The target is a bacterial 2Fe-2S ferredoxin.

Target sequence: MPKITFTDRNNGDLIVDAVSGESVMQAAMLGGVSGIVAECGGSMMCATCHVYVHDDWIGRTGERNEIEEEMLESTAEPAQPNSRLSCQITMSDELDGLIVETPRSQL

Starting minibinder: SDLIILRRNLHVQRKMVKRMLREGRISRREARELLDAFDRIRTVVEFVEFLMRNRDRLMRGMSDLERDYFVNLRAYMRGRRDRILRNQ

Predicted structure:
């Protein structure tokens, strides 16, 4: 099972197991990651699944579509070039070891 | 958090209308009317009423990606409206 590391600047790392075909957000919710709210359940309606993707991984997570870009303009903690909505990253065996950081707040 | 969610989705709606205008998918007059309408929306209930009453008008200029987002938006915001009204 591919693994994801969620880093939190205050609380240290949490490593969760994912299932290939699930989103990073879904793995976070099932793994009990407190920094992901997922208010809209991954529909890109809320921007509460914001993560910063580690530089080693950003090139492998796919690109934002234009709706994701626009939602990221409104996140509680400002988006950066390595920001994604975690509901838009689909886990696969090629992403085993993915590292993302949760922002300070989502609302 | 209803207000934050409302503001985020109004932001996306305004950007979508401006993109459709820039790309020639809607007229300048229609874009102005839509943007003015969005500026008057203050609540989730108002937003839902607008989305329901103006579905065809809003969808006419949308790309496939934008239409998928919009269909999900209508369902999601209706759910929030219903929760708000139930809790009054």
């Amino acid at each position: 099972m591919p693994k994801i590391t969620f880093t939190d600047r205050n609380n240290g790392d949490l490593i969760v197991d994912a299932v290939s075909g699930e989103s990073v957000m879904q793995a976070a919710m099932l793994g009990g990651v407190s920094g992901i709210v997922a208010e809209c359940g991954g529909s890109m309606m809320c921007a509460t699944c914001h993560v910063y993707v580690h530089d080693d991984w950003i090139g492998r997570t796919g690109e934002r579509n234009e709706i994701e870009e626009e939602m990221l303009e409104s996140t509680a903690e400002p988006a950066q070039p390595n920001s994604r909505l975690s509901c838009q990253i689909t886990m696969s065996d090629e992403l085993d070891g993915l590292i993302v950081e949760t922002p300070r707040s989502q609302l | 958090s209803d207000l934050i969610i409302l503001r985020r989705n109004l932001h996306v709606q305004r950007k979508m209308v401006k993109r459709m205008l820039r790309e020639g998918r809607i007229s300048r007059r229609e874009a102005r009317e839509l943007l003015d309408a969005f500026d008057r929306i203050r609540t989730v209930v108002e937003f839902v009423e607008f989305l329901m009453r103006n579905r065809d008008r809003l969808m006419r200029g949308m790309s496939d990606l934008e239409r998928d987002y919009f269909v999900n938006l209508r369902a999601y915001m209706r759910g929030r409206r219903d929760r708000i009204l139930r809790n009054q």

Every structure and outcome here comes from computation, and none from measurement.

We begin with Y69L. Tyr69, in the binder's fourth helix, rests against the target's Met45 and Ile67. If the binder takes on this change, its engagement with the target is predicted to be severely impaired. No reliable complex emerges. Leucine keeps the hydrophobic character, so the inference is that this spot needs more, perhaps the reach and flat face of the ring.

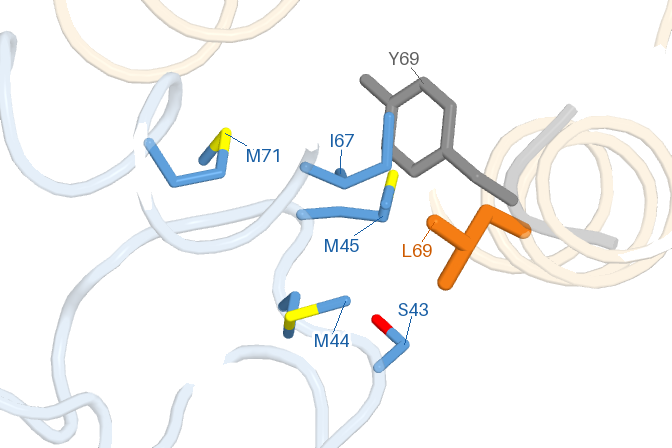
Y69L near the target's Met44, Met45 and Ile67, with the old side chain gray, the new one orange and target residues blue. Each close-up shows one of several predicted models, with close polar atoms joined by dashes; the text follows the consensus of the predictions, so the two can differ.

Now to the first helix and I5T, where isoleucine sits against the target's Cys46. Scored against the target, this variant shows a large loss in predicted affinity. Threonine only grazes the target's Glu39 and Met45. The binder's Arg8 picks up Met71 but loses its hydrogen bond to Gln106, and its Ser1 and Ile4 leave Leu107. A shorter, more polar side chain seems unable to keep this end of the helix seated.

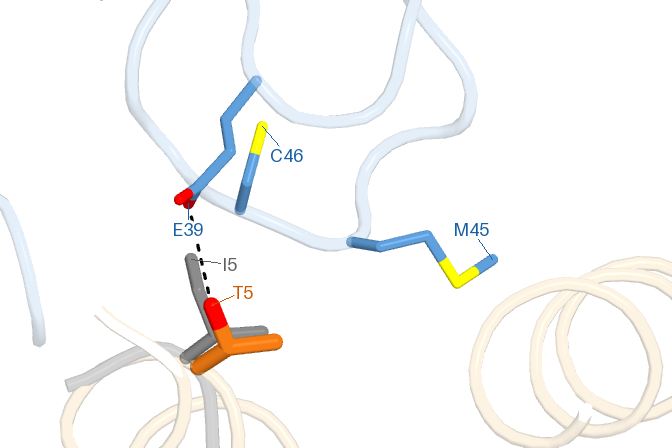
I5T with the target's Glu39, Met45 and Cys46.

Further along that helix, V12K replaces a valine nestled among the target's Ile67, Glu70 and Met71. Taken on its own, the change appears in the prediction to disfavor binding strongly. The binder has no dependable placement. A nearby glutamate might seem to invite lysine, but a long, charged side chain probably fits poorly against the isoleucine and methionine.

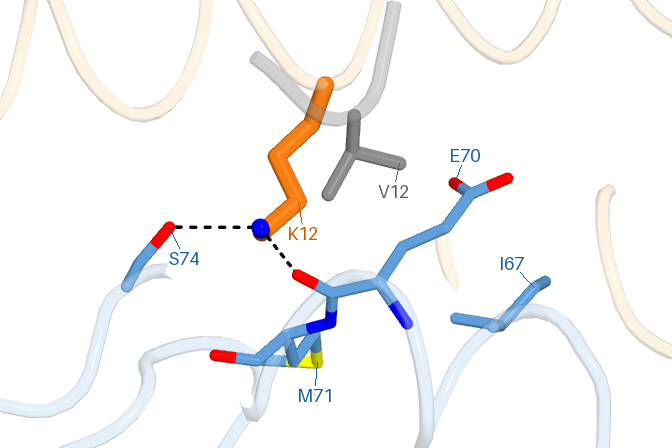
V12K among the target's Ile67, Glu70 and Met71.

Next door is H11R. The binder's histidine lies against the target's Glu73 and hydrogen-bonds to it. This change greatly weakens predicted binding, and again there is no trustworthy complex to inspect. Charge alone would recommend arginine, so perhaps what matters is the compact ring, which holds a hydrogen-bonding group at a suitable distance.

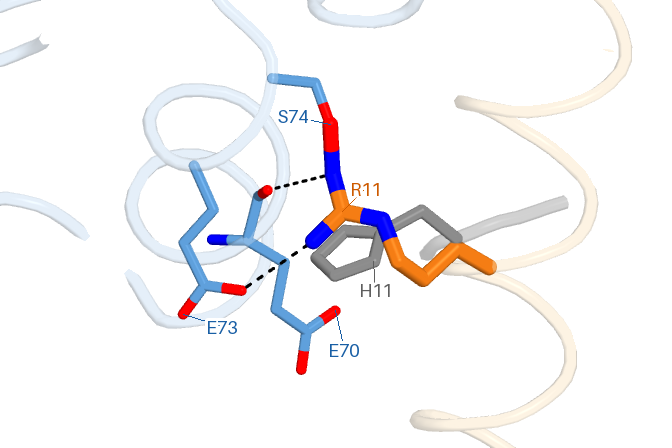
H11R beside the target's Glu70, Glu73 and Ser74.

R80K takes us back to the fourth helix, where arginine forms a salt bridge with the target's Glu39. Predicted affinity following this change turns out higher. Lysine keeps the bridge, and the binder's Tyr76 gains a hydrogen bond to the same glutamate, although its Asp2 now brings a like charge close by. The smaller charged tip may fit better around Glu39. This candidate becomes the template.

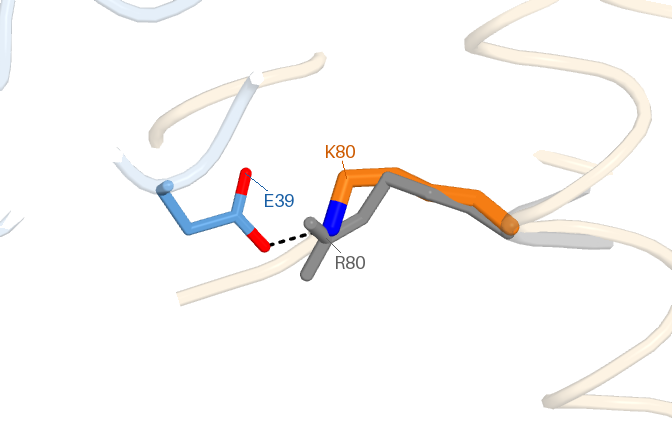
R80K facing the target's Glu39.

The next change is R8Q. In the first helix, Arg8 hydrogen-bonds to the target's backbone at Cys46, Ser74 and Gln106, and leans on Ala47 and Ser74. The modelled hold on the target comes out neither tighter nor looser. Glutamine keeps that packing and bonds to the backbone of Ala47 and Ser74, while Glu39 trades the binder's Tyr76 for Ser1 as a partner. Hydrogen bonding seems to matter more here than charge. The template keeps its arginine.

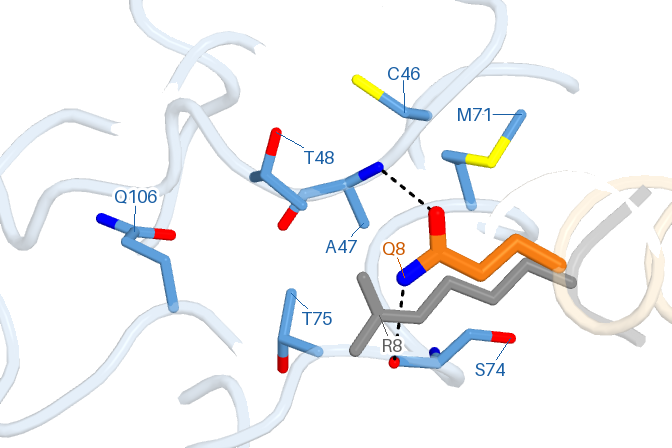
R8Q with the target's Cys46, Ala47, Ser74 and Gln106.

Consider K15T. This first-helix lysine lies along the target's Glu70 and makes a salt bridge with Glu73. With threonine in its place, engagement is expected to be badly impaired. The contact with Glu70 survives, but the bridge is gone. A short, neutral side chain presumably cannot supply what this acidic stretch of target helix needs.

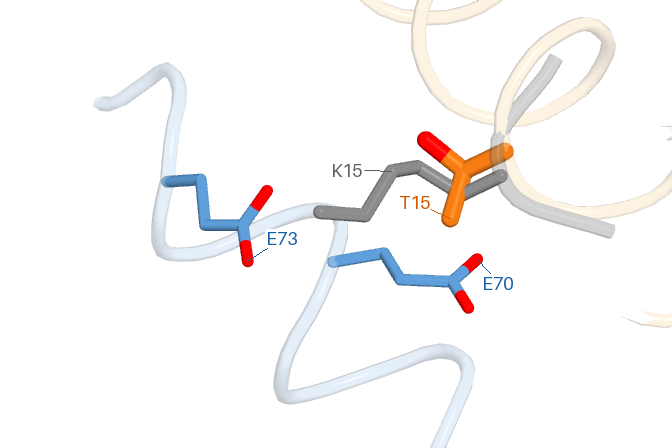
K15T opposite the target's Glu70 and Glu73.

With I5A we return to the isoleucine that covers the target's Cys46. The variant scores a heavy loss in predicted affinity. Alanine makes no lasting contact, the binder's Ser1 leaves Leu107, and its Arg8 loses Gln106. Even removing the like-charge approach of Asp2 to Glu39 does not compensate. Alanine adds no polarity, so lost hydrophobic bulk is the likeliest link with the threonine result.

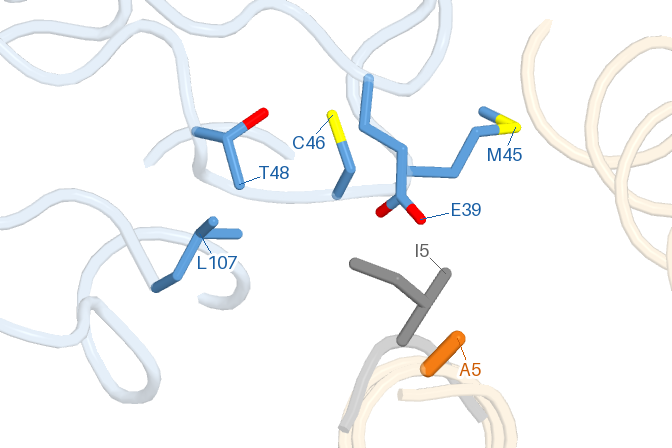
I5A near the target's Met45, Cys46 and Leu107.

L65F alters a fourth-helix leucine that touches the target's Asn65, Glu66 and Ile67. By itself, this change is predicted to favor binding. Phenylalanine stays on Asn65 and Ile67 and gives up Glu66. Meanwhile the binder's Tyr69, a turn away, now lies against Met44 and hydrogen-bonds to its backbone. The ring may help by settling its neighbor as well as by its own packing. The template now carries R80K/L65F.

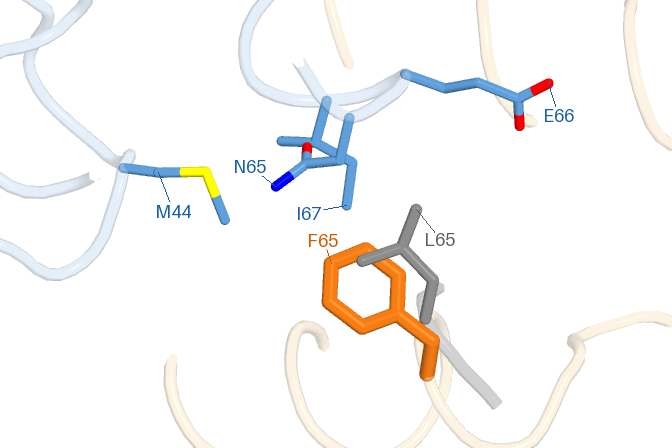
L65F with the target's Met44, Asn65, Glu66 and Ile67.

Now R19K, in the first helix. Arg19 rests on the target's Glu66 and forms salt bridges with both Glu66 and Glu70. The change weakens binding in the model. Lysine holds on to Glu66 but loses Glu70, though the binder's Glu23 is no longer close to the like-charged Glu66. Arginine's broad, forked tip probably spans neighboring carboxylates better, so the swap that helped at position 80 does not transfer.

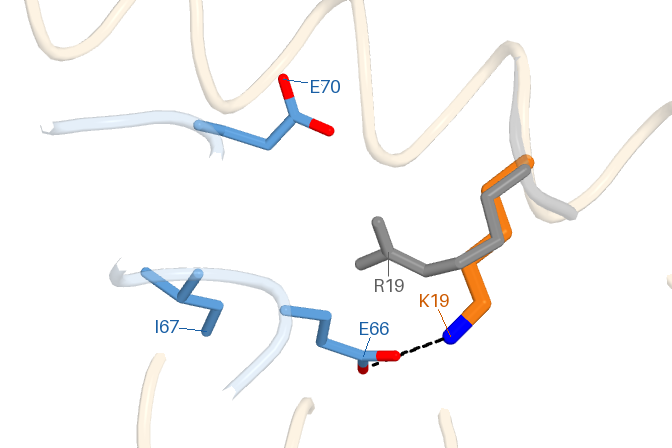
R19K beside the target's Glu66 and Glu70.

Y69E changes the binder tyrosine that now contacts the target's Met44, Met45 and Ile67 and bonds to the Met44 backbone. Computed affinity turns out far lower, with no credible docked arrangement. Glutamate would put a negative charge on a hydrophobic patch of an acidic surface. Since leucine also fared badly, the common problem is probably the missing ring and its hydroxyl.

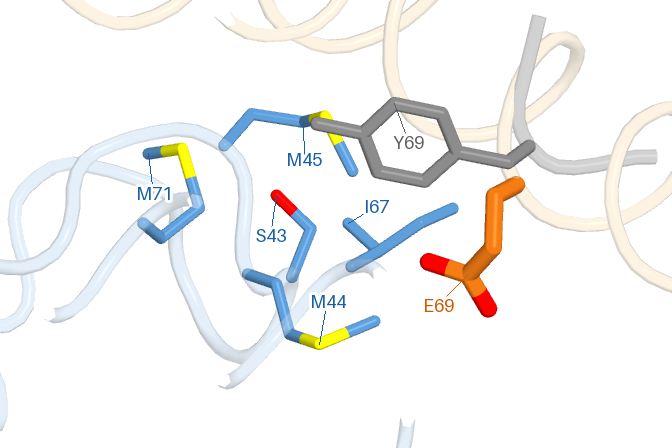
Y69E near the target's Met44, Met45 and Ile67.

Two turns along comes Y76Q. This binder tyrosine lies over the target's Cys40 and Met45 and hydrogen-bonds to Glu39. The effect on the predicted hold is a much looser one. Glutamine retains only Met45. It can donate hydrogen bonds, but it apparently lacks the length and surface to reach Glu39 while covering the loop.

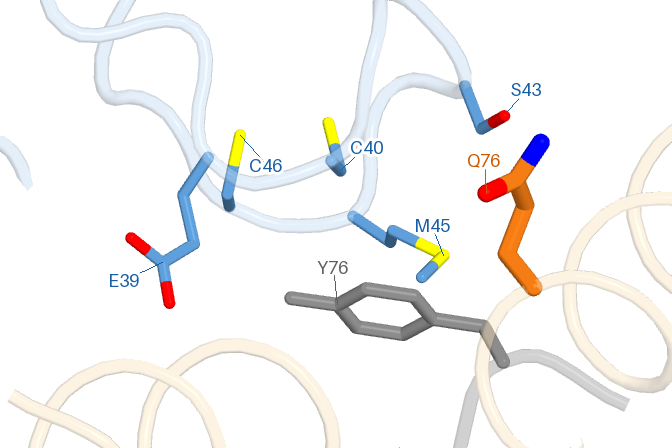
Y76Q with the target's Glu39, Cys40 and Met45.

For K15Y, recall that the binder's lysine runs along Glu70 and pairs with Glu73 on the target. If the binder takes on tyrosine, the model expects sharply impaired engagement. The ring touches Glu66 and Glu70 and hydrogen-bonds to Glu66, and the binder's Tyr76 gains packing on Glu39. But the Glu73 bridge disappears, the binder's His11 shifts its packing from Glu73 to Glu70, and its Arg19 loses the Glu70 bridge. Small or large, neither neutral replacement works, which points to the positive charge.

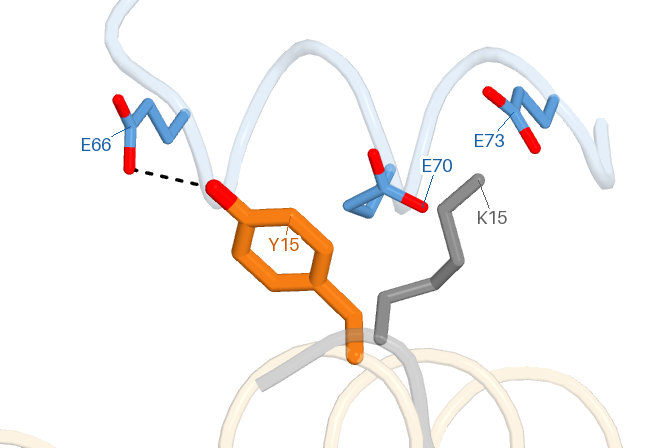
K15Y facing the target's Glu66, Glu70 and Glu73.

R8L replaces the binder arginine that bonds to the target's backbone at Cys46, Ser74 and Gln106 and, in this template, touches Ala47, Met71 and Ser74. This variant brings a steep loss in predicted affinity, and no convincing complex is found. Glutamine was tolerated earlier, but leucine has no side-chain hydrogen bonds to offer. It would probably cover the target's backbone groups without satisfying them.

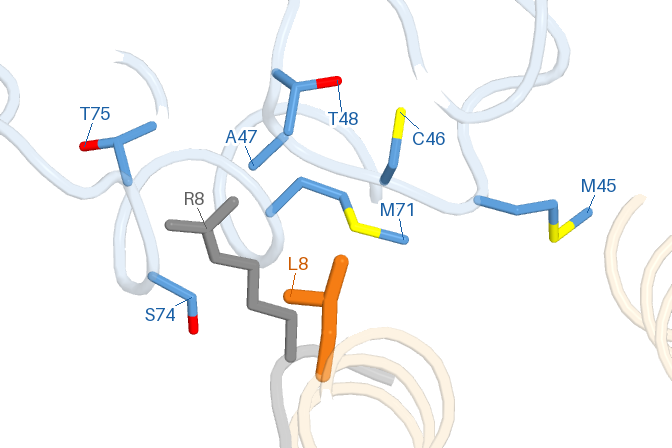
R8L among the target's Cys46, Ala47, Met71 and Ser74.

K80R puts arginine back where the template's lysine pairs with the target's Glu39. Taken alone, it is predicted to disfavor binding. The salt bridge persists, and the binder's Asp2 is no longer near Glu39, which ought to help. So the contacts do not explain this result, but the preference for lysine holds in both directions.

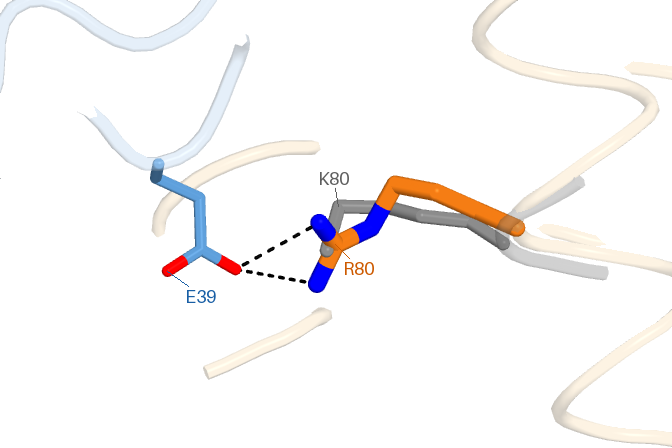
K80R facing the target's Glu39.

We turn to N9V in the first helix, where asparagine hydrogen-bonds to the backbone of the target's Met45. This change weakens the computed binding. Valine touches Met45 but cannot make the bond, and the binder's Arg8 loses contact with Met71. Hydrophobic contact seems to be only a partial substitute for the amide.

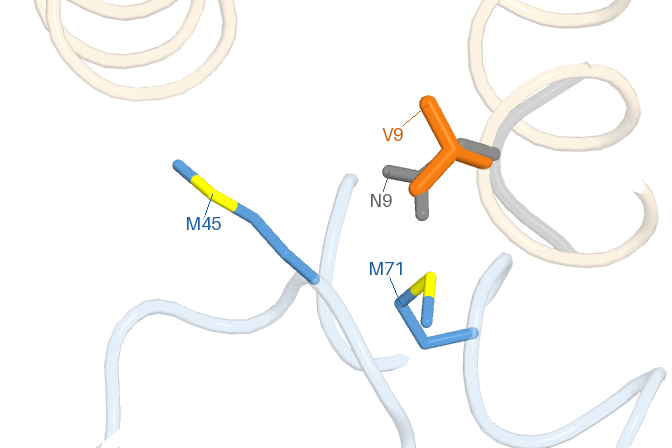
N9V with the target's Met45 and Met71.

N9G changes that same asparagine, the binder's link to the Met45 backbone. Predicted affinity turns out much lower, and the model cannot place the binder with any certainty. Glycine offers neither the hydrogen bond nor valine's packing, and it tends to destabilize helices, which may be why it costs more.

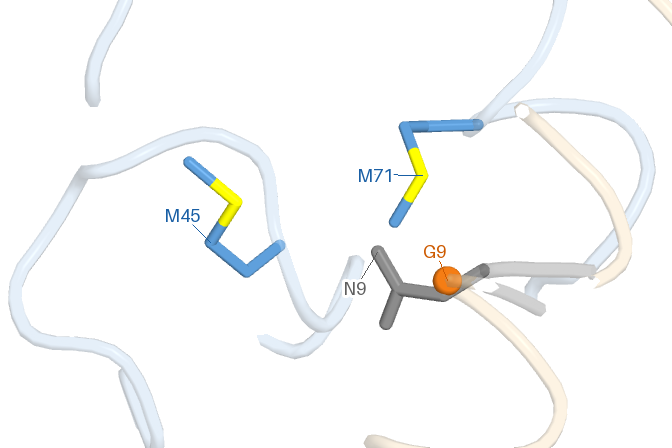
N9G with the target's Met45 and Met71.

F65W enlarges the binder ring that sits on the target's Asn65 and Ile67. The modelled hold becomes looser. Tryptophan leaves both residues and lies against Met44 instead. It is probably too bulky for the space phenylalanine occupies, so the gain over leucine looks like a matter of fit more than of size alone.

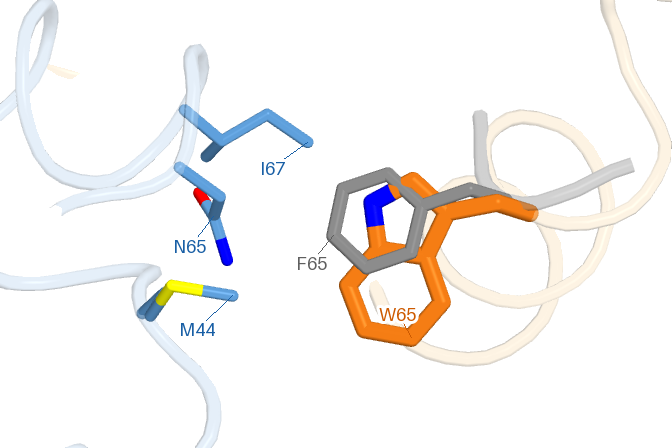
F65W near the target's Met44, Asn65 and Ile67.

The best design overall is therefore R80K/L65F, which is predicted to bind far better than the starting design, with a confidently modelled interface.

Final sequence: SDLIILRRNLHVQRKMVKRMLREGRISRREARELLDAFDRIRTVVEFVEFLMRNRDRLMRGMSDFERDYFVNLRAYMRGKRDRILRNQ

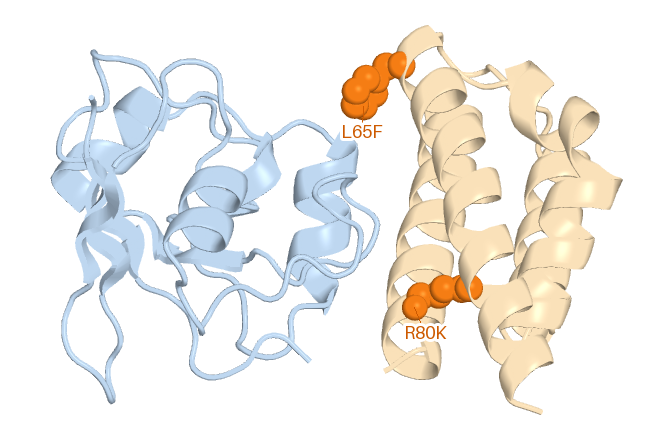
The whole final complex, with the target pale blue, the binder pale orange and the side chains changed by R80K/L65F as orange spheres.

So what does this ferredoxin want from a binder? The predictions favor a pair of helices, here the first and fourth, that cover its Glu39 to Ala47 loop and the acidic helix from Glu66 to Ser74.

For packing, they favor a substantial hydrophobic residue at binder position 5, over the target's Cys46, and a compact one at position 12, by Met71. They favor tyrosines at 69 and 76, which both cover Met45 and add hydrogen bonds, and phenylalanine at 65, against Asn65 and Ile67.

Where the target exposes its backbone, they favor side chains that can hydrogen-bond to it: arginine or glutamine at binder position 8, and asparagine at 9. Facing the target's glutamates, they favor histidine at 11 and lysine at 15 for Glu73, arginine at 19 for Glu66 and Glu70, and lysine at 80 for Glu39.

The changes to avoid, by these predictions, are shrinking position 5, putting a charge at 12 or 69, removing either tyrosine ring, oversizing 65, stripping the polar groups from 8 or 9, and neutralizing 15. Even on this acidic surface, one basic side chain does not simply stand in for another: its length and shape need to suit the glutamate it faces.